The target is mitochondrial glutaredoxin-related protein 5 from Perkinsus. The site runs along a helix near the start of its chain and extends onto neighbouring loops and a short helical stretch. The binder is a 65-residue miniprotein with two helices.

Target sequence: MITRLTSARFASTFVNAIKEQNASYTKKALKCYEESKEEVDRKLDPVFNSSPLVLFMEGTVDAPKGQLSLNVVKMLTEVQAAPLVTVDVTEHPAIAGYTVAKSGSETTPHLYYNGNFYGDHDRVLSKYKNGDLRKIGTNKRSEGAFAGELPIGMY

Starting binder: MSTRRERRRQARRMQEERFMALLEIFLRFLALVRASGEDSEEDERELIRAFEEEREYYRSLMRSQ

Every structure and binding effect described here is inferred by computation, and none has been observed. Each variant is built on, and compared with, the best design so far, called the template.

Binder Phe51, in the second helix, rests against target Phe14. If F51L were made, would binding suffer?

Prediction: Yes, severely, and the variant has no reliable docked position. Leucine is still hydrophobic, but it may lack the bulk to support this patch or the packing between the binder's helices.

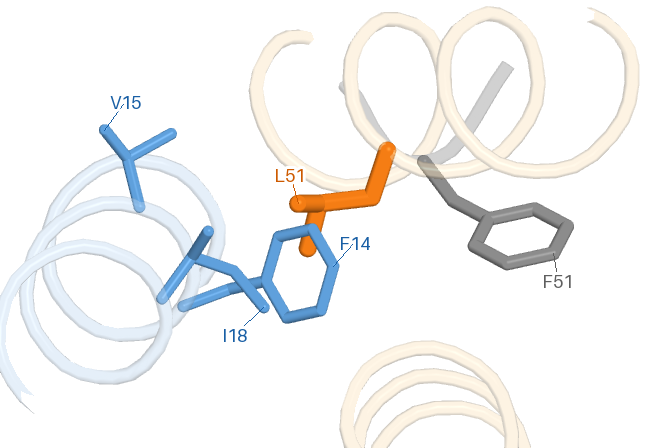
F51L laid onto the template's pose near target Phe14, Val15 and Ile18, with the old side chain gray, the new one orange and target residues blue. The close-ups each come from a single predicted structure, whose polar contacts are dashed; only those that persist from model to model count as bonds in the text.

Binder Ile25, in the first helix, lies against target Phe14, Ala17 and Ile18. Does the I25Y variant bind more tightly or more loosely?

Prediction: Far more loosely, with no convincing placement on the target. A long, rigid ring probably cannot fit where the helices approach so closely.

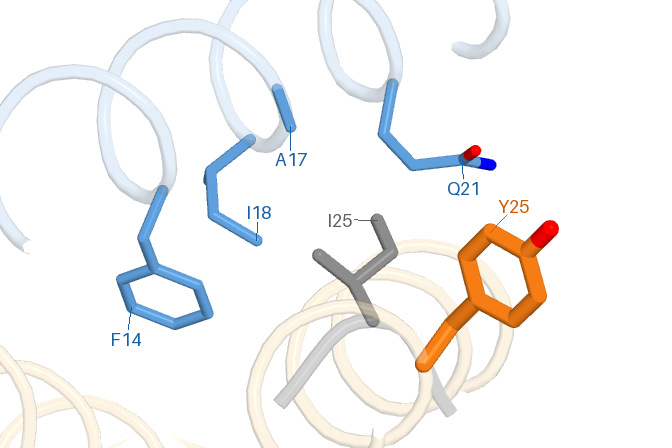
I25Y laid onto the template's pose beside target Phe14, Ala17, Ile18 and Gln21.

Binder Arg18 hydrogen-bonds to target Asn22 and leans on Tyr25. Would R18I hurt the binder's grip?

Prediction: Yes, badly, and the model cannot settle on a complex. Isoleucine's side chain makes no hydrogen bonds, which likely leaves a polar patch of the target without a partner.

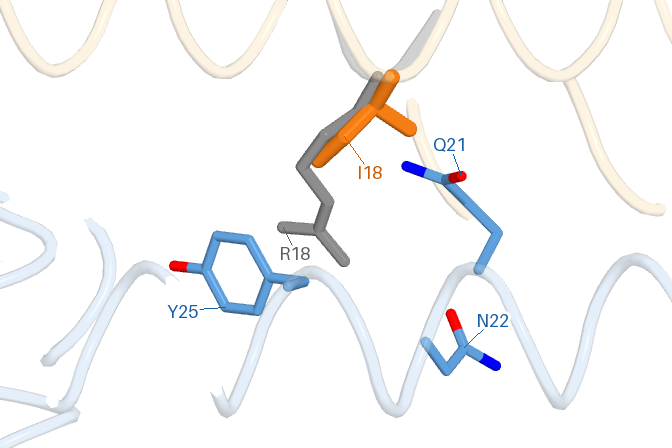
R18I with target Gln21, Asn22 and Tyr25.

Return to binder Ile25 and its contacts with target Phe14, Ala17 and Ile18. Is it true that the I25L variant binds more poorly than the template?

Prediction: Yes, much more poorly, and its docking is uncertain. Leucine has the same atoms but branches farther from the backbone, so shape seems to matter here beyond hydrophobicity.

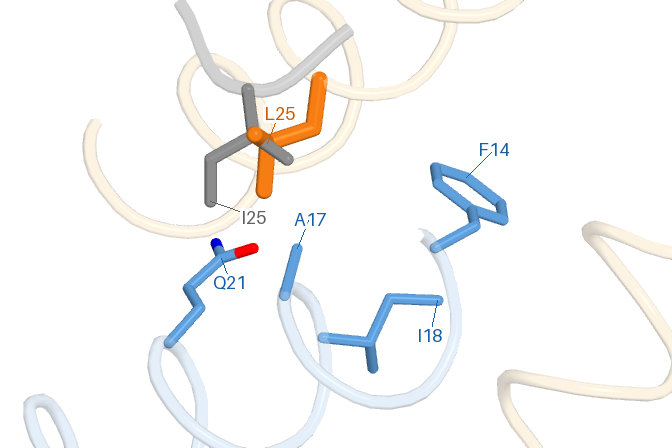
I25L with target Phe14, Ala17, Ile18 and Gln21.

Binder Leu61, near the end of the second helix, touches target Glu58 and Lys65. If L61A were made, would binding suffer?

Prediction: Yes, greatly, and no dependable binding arrangement emerges. Charged side chains have carbon stems that leucine can cover, and alanine is probably too short to reach them.

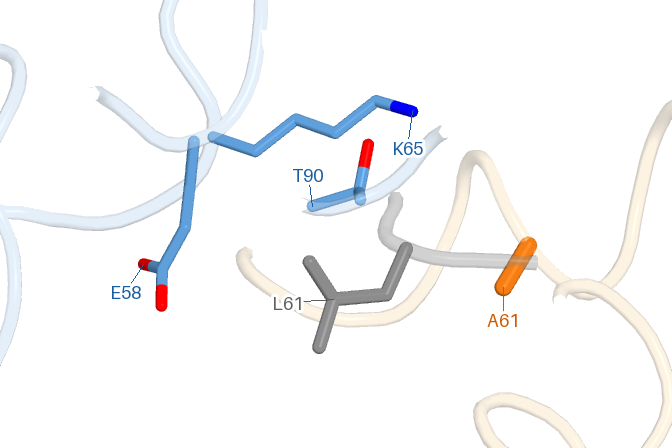
L61A with target Glu58, Lys65 and Thr90.

Binder Glu17 forms a salt bridge with target Lys28. In the second helix, Glu42 grazes target Thr3 and Ser7, while Glu46 grazes Ser7 and Ala11. Does E17D/E42Q/E46F tighten or loosen binding?

Prediction: It loosens it considerably. Binder Phe46 meets target Ala11, but Asp17 and Gln42 hold no lasting contact. The binder also loses Ile25's contact with target Ile18 and Tyr58's hydrogen bond to target Asn22. These losses may add up, and no single change can be blamed.

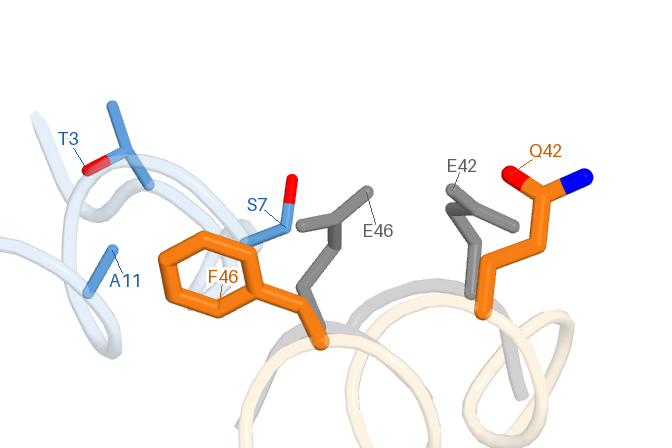
E46F and E42Q with target Thr3, Ser7 and Ala11.

Binder Arg18 engages target Asn22 and Tyr25, and binder Ala50 touches target Phe14. Binder Asp43 sits against target Thr6 and Phe10 and hydrogen-bonds to the Ser7 backbone. Would R18Q/D43N/A50I hurt?

Prediction: Yes, a great deal, leaving no trustworthy model of the complex. Removing two charges might disturb the polar contacts, but this variant cannot separate the three changes.

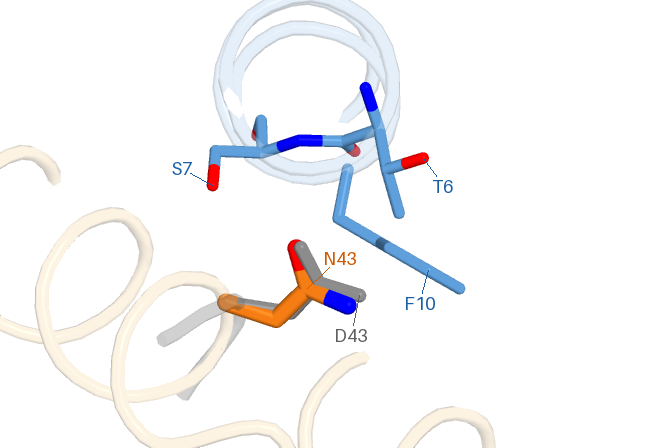
D43N laid onto the template's pose near target Thr6, Ser7 and Phe10.

Binder Ser2 has no persistent partner, Arg7 lies against target His92 and near the like-charged Lys43, and Ala50 touches target Phe14. Is it true that S2K/R7H/A50I weakens binding?

Prediction: No, it strengthens it, and this variant becomes the template. Binder His7 both touches and hydrogen-bonds to target His92, Ile50 spans target Ala11, Phe14 and Val15, and Lys2 stays free. Binder Arg4 and Arg8 pick up target Glu91, although Glu17 loses its salt bridge and Ile25 leaves target Ile18. Less repulsion and fuller hydrophobic packing are both plausible reasons, and the credit belongs to the set.

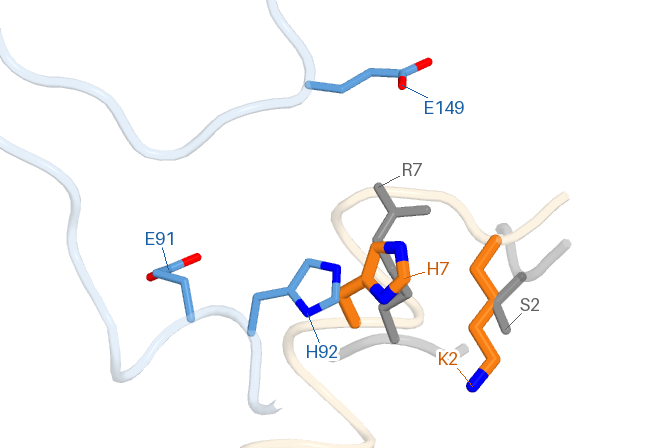
R7H and S2K with target Glu91, His92 and Glu149.

Binder Ile50 now covers target Ala11, Phe14 and Val15. If I50V were made, would binding suffer?

Prediction: Yes, it would weaken. Valine keeps target Phe14 and Val15 but misses Ala11, which suggests that isoleucine's extra carbon helps fill this patch.

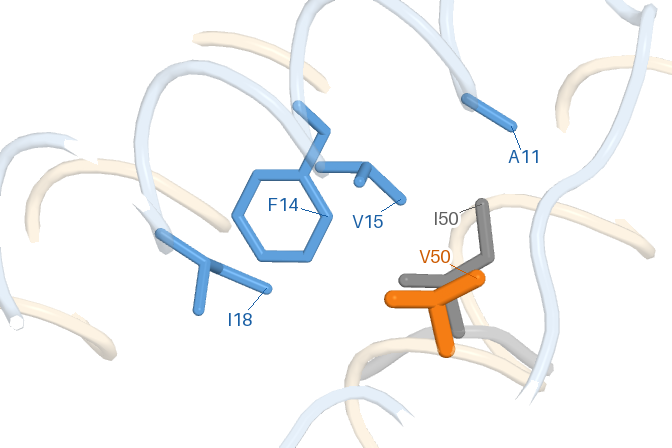
I50V with target Ala11, Phe14, Val15 and Ile18.

Binder Ala11 sits against target Glu91 and Pro93, Ser36 meets target Phe10, and Glu46 just reaches target Ala11. Does A11G/S36K/E46M bind more tightly or more loosely?

Prediction: Much more loosely. Binder Gly11 only skims target Thr90 and Pro93, Lys36 turns to target Arg4, and Met46 rests on target Ala11. Lost packing, a more flexible helix or neighbouring positive charges could each contribute.

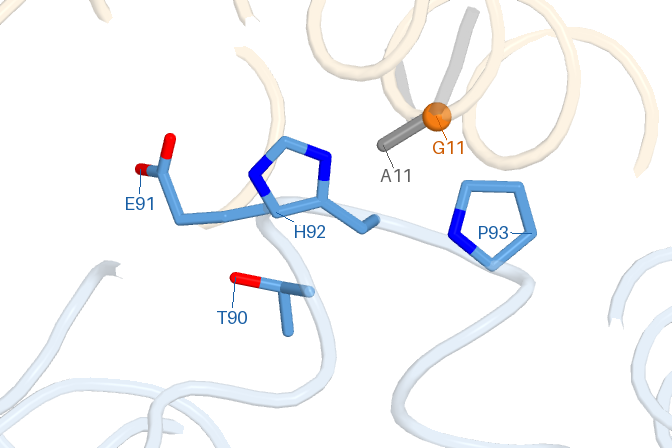
A11G with target Thr90, Glu91, His92 and Pro93.

Binder Met14 nestles among target Tyr25, Lys28 and Pro93. Would M14A hurt?

Prediction: Yes, heavily. Alanine scarcely reaches target Tyr25, and the binder also loses Arg8's backbone hydrogen bond to target Glu91 and Gln10's contact with target Pro93. Methionine's long, flexible chain probably anchors this end of the helix.

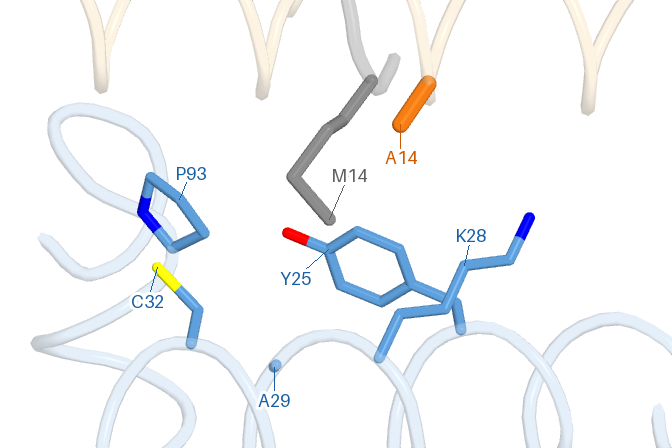
M14A with target Tyr25, Lys28, Ala29, Cys32 and Pro93.

Binder Phe29 lies across target Thr13, Phe14 and Ala17. Is it true that F29H binds more poorly?

Prediction: No, binding is comparable, and the template is kept. Histidine retains target Thr13 and Phe14, while binder Ile25 takes over Ala17. A smaller, more polar ring appears to be enough.

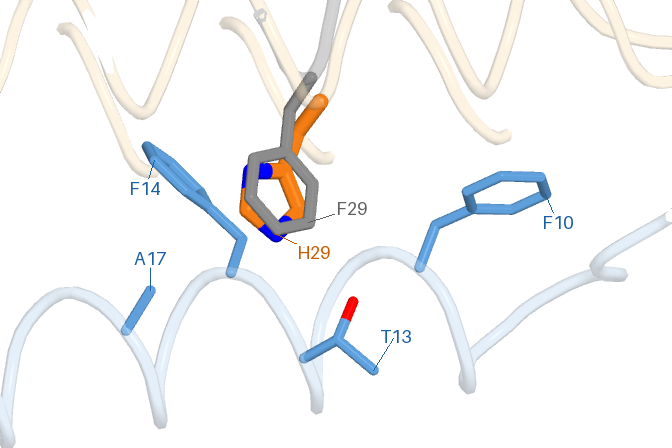
F29H with target Phe10, Thr13, Phe14 and Ala17.

In this template, binder Ile25 touches target Phe14 and Gln21, Phe29 covers target Thr13, Phe14 and Ala17, and Glu54 meets target Ile18. If I25L/F29H/E54R were made, would binding suffer?

Prediction: Yes, sharply, with no credible docking. Since F29H alone is tolerated and I25L alone is damaging in the starting design, leucine is the natural suspect, though the charge reversal may add to it.

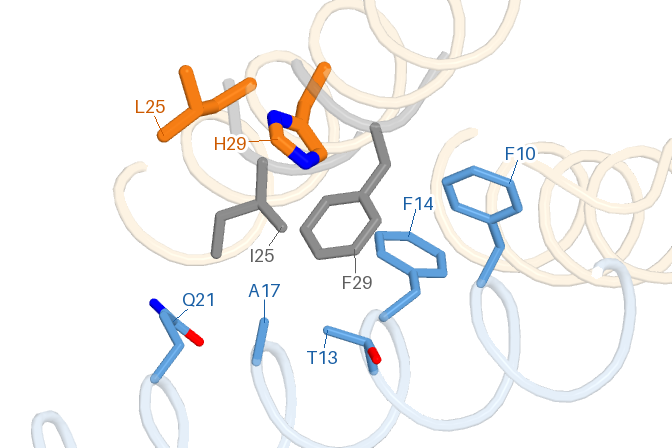
F29H and I25L laid onto the template's pose near target Phe10, Thr13, Phe14, Ala17 and Gln21.

Binder Phe26 contacts target Phe14, Tyr57 lies over target Gly66, and Asp39 has no regular partner. Does F26S/D39F/Y57R tighten or loosen binding?

Prediction: It loosens it markedly, and the binder's position becomes uncertain. Two aromatic rings leave the interface at once, and a new one away from the target is unlikely to replace them. The individual effects are unresolved.

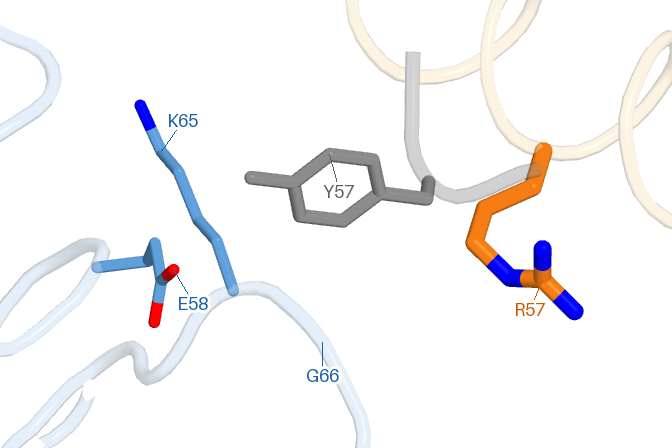
Y57R laid onto the template's pose near target Glu58, Lys65 and Gly66.

Binder Ala21, midway along the first helix, presses against target Gln21. Would A21G hurt?

Prediction: No, it should help, and this variant becomes the template. Glycine hardly touches target Gln21, but binder Leu22 now reaches that residue, Gln15 settles on target Tyr25, and Glu17 regains its salt bridge with target Lys28. Binder Phe51 loses target Phe14, and Glu42 loses a salt bridge with target Arg4. Glycine usually destabilizes a helix, but removing the methyl group here may let the partners seat better.

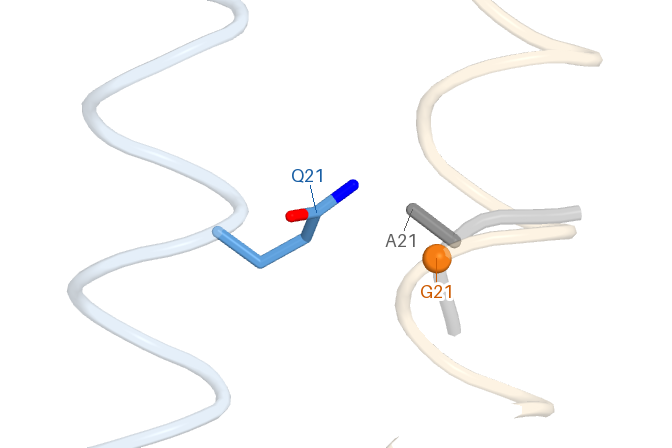
A21G with target Gln21.

Binder Arg18 now hydrogen-bonds to target Asn22 and the Gln21 backbone, and rests on Tyr25. Is it true that R18Q alone weakens binding?

Prediction: No, binding is about the same, and the template stays. Glutamine keeps all three partners and adds a hydrogen bond to target Gln21, although binder Gln15 leaves target Tyr25 and the Glu17 salt bridge goes. Set beside R18I, this suggests that hydrogen bonding matters more than charge. It also shifts suspicion in R18Q/D43N/A50I toward D43N, though the templates differ.

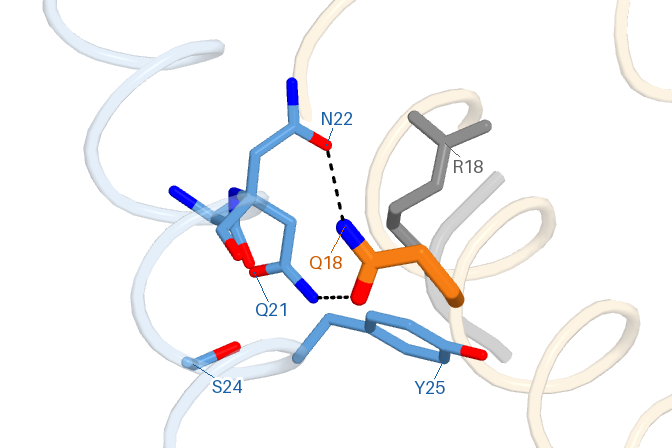
R18Q with target Gln21, Asn22, Ser24 and Tyr25.

Binder Ser36, at the end of the first helix, touches target Phe10. If S36E were made, would binding suffer?

Prediction: No, it would hold steady, so the template is unchanged. Glutamate keeps the same contact, and its charge can probably stay in water at this edge.

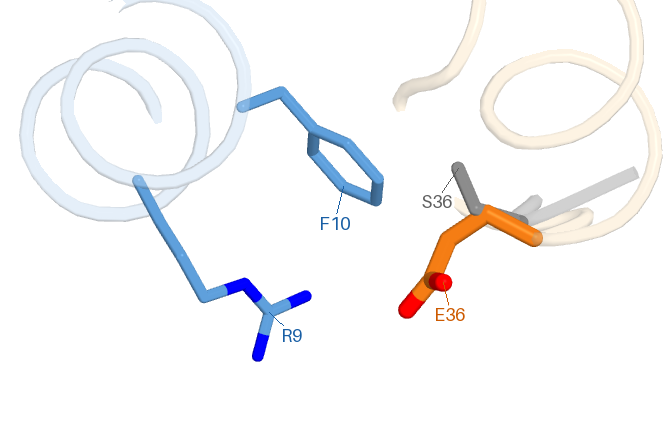
S36E with target Arg9 and Phe10.

Binder Arg4 brushes target Glu91 and the loop from Gly148 to Pro151, Ile25 lies on target Phe14, Ala17 and Gln21, and Glu42 has no stable contact. Does R4L/I25S/E42Q bind more tightly or more loosely?

Prediction: More loosely, and it is not adopted. Binder Leu4 remains peripheral, Gln42 stays free, and Ser25 keeps only target Phe14. Reduced packing at position 25 may contribute, as may losing a positive charge near target glutamates.

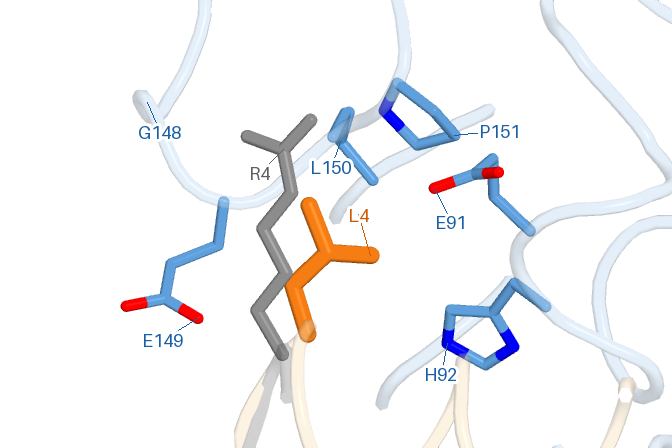
R4L with target Glu91, His92, Gly148, Glu149, Leu150 and Pro151.

The best design overall carries S2K/R7H/A21G/A50I. It is predicted to bind far better than the starting binder, with a confidently modelled interface.

Final binder: MKTRREHRRQARRMQEERFMGLLEIFLRFLALVRASGEDSEEDERELIRIFEEEREYYRSLMRSQ

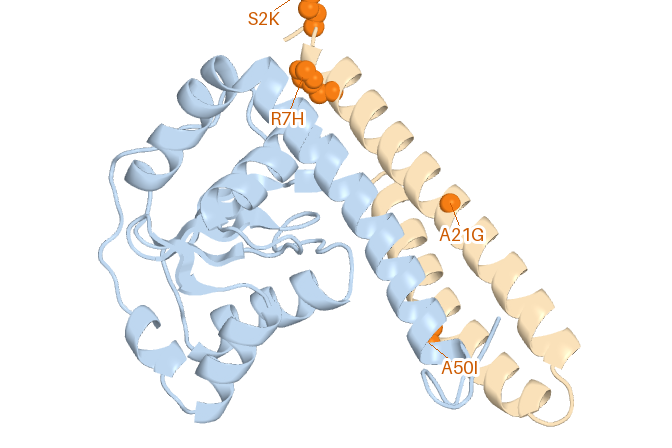
The final complex, with the target pale blue, the binder pale orange and side chains that differ from the start shown as orange spheres.

The predictions favor a closely fitted hydrophobic surface around target Phe14, supplied by binder Ile25, Phe26, Phe29, Leu47 and Ile50. Isoleucine is preferred to leucine or tyrosine at 25 and to valine at 50, while 29 accepts histidine. Phe51 is best kept, perhaps for the binder's own packing, since its target contact comes and goes.

Farther along, they favor a long hydrophobic side chain at binder position 14 against target Tyr25 and Pro93, and a hydrogen-bonding arginine or glutamine at 18 facing target Gln21 and Asn22. Glycine suits position 21, and leucine at 61 covers target Glu58. Binder His7 pairs well with target His92, though it is never tested alone, and position 36 takes serine or glutamate.

The changes to avoid, on these predictions, are trimming binder Met14 or Leu61 to alanine, reshaping Ile25, shrinking Ile50 or Phe51, and putting a nonpolar residue such as isoleucine at position 18.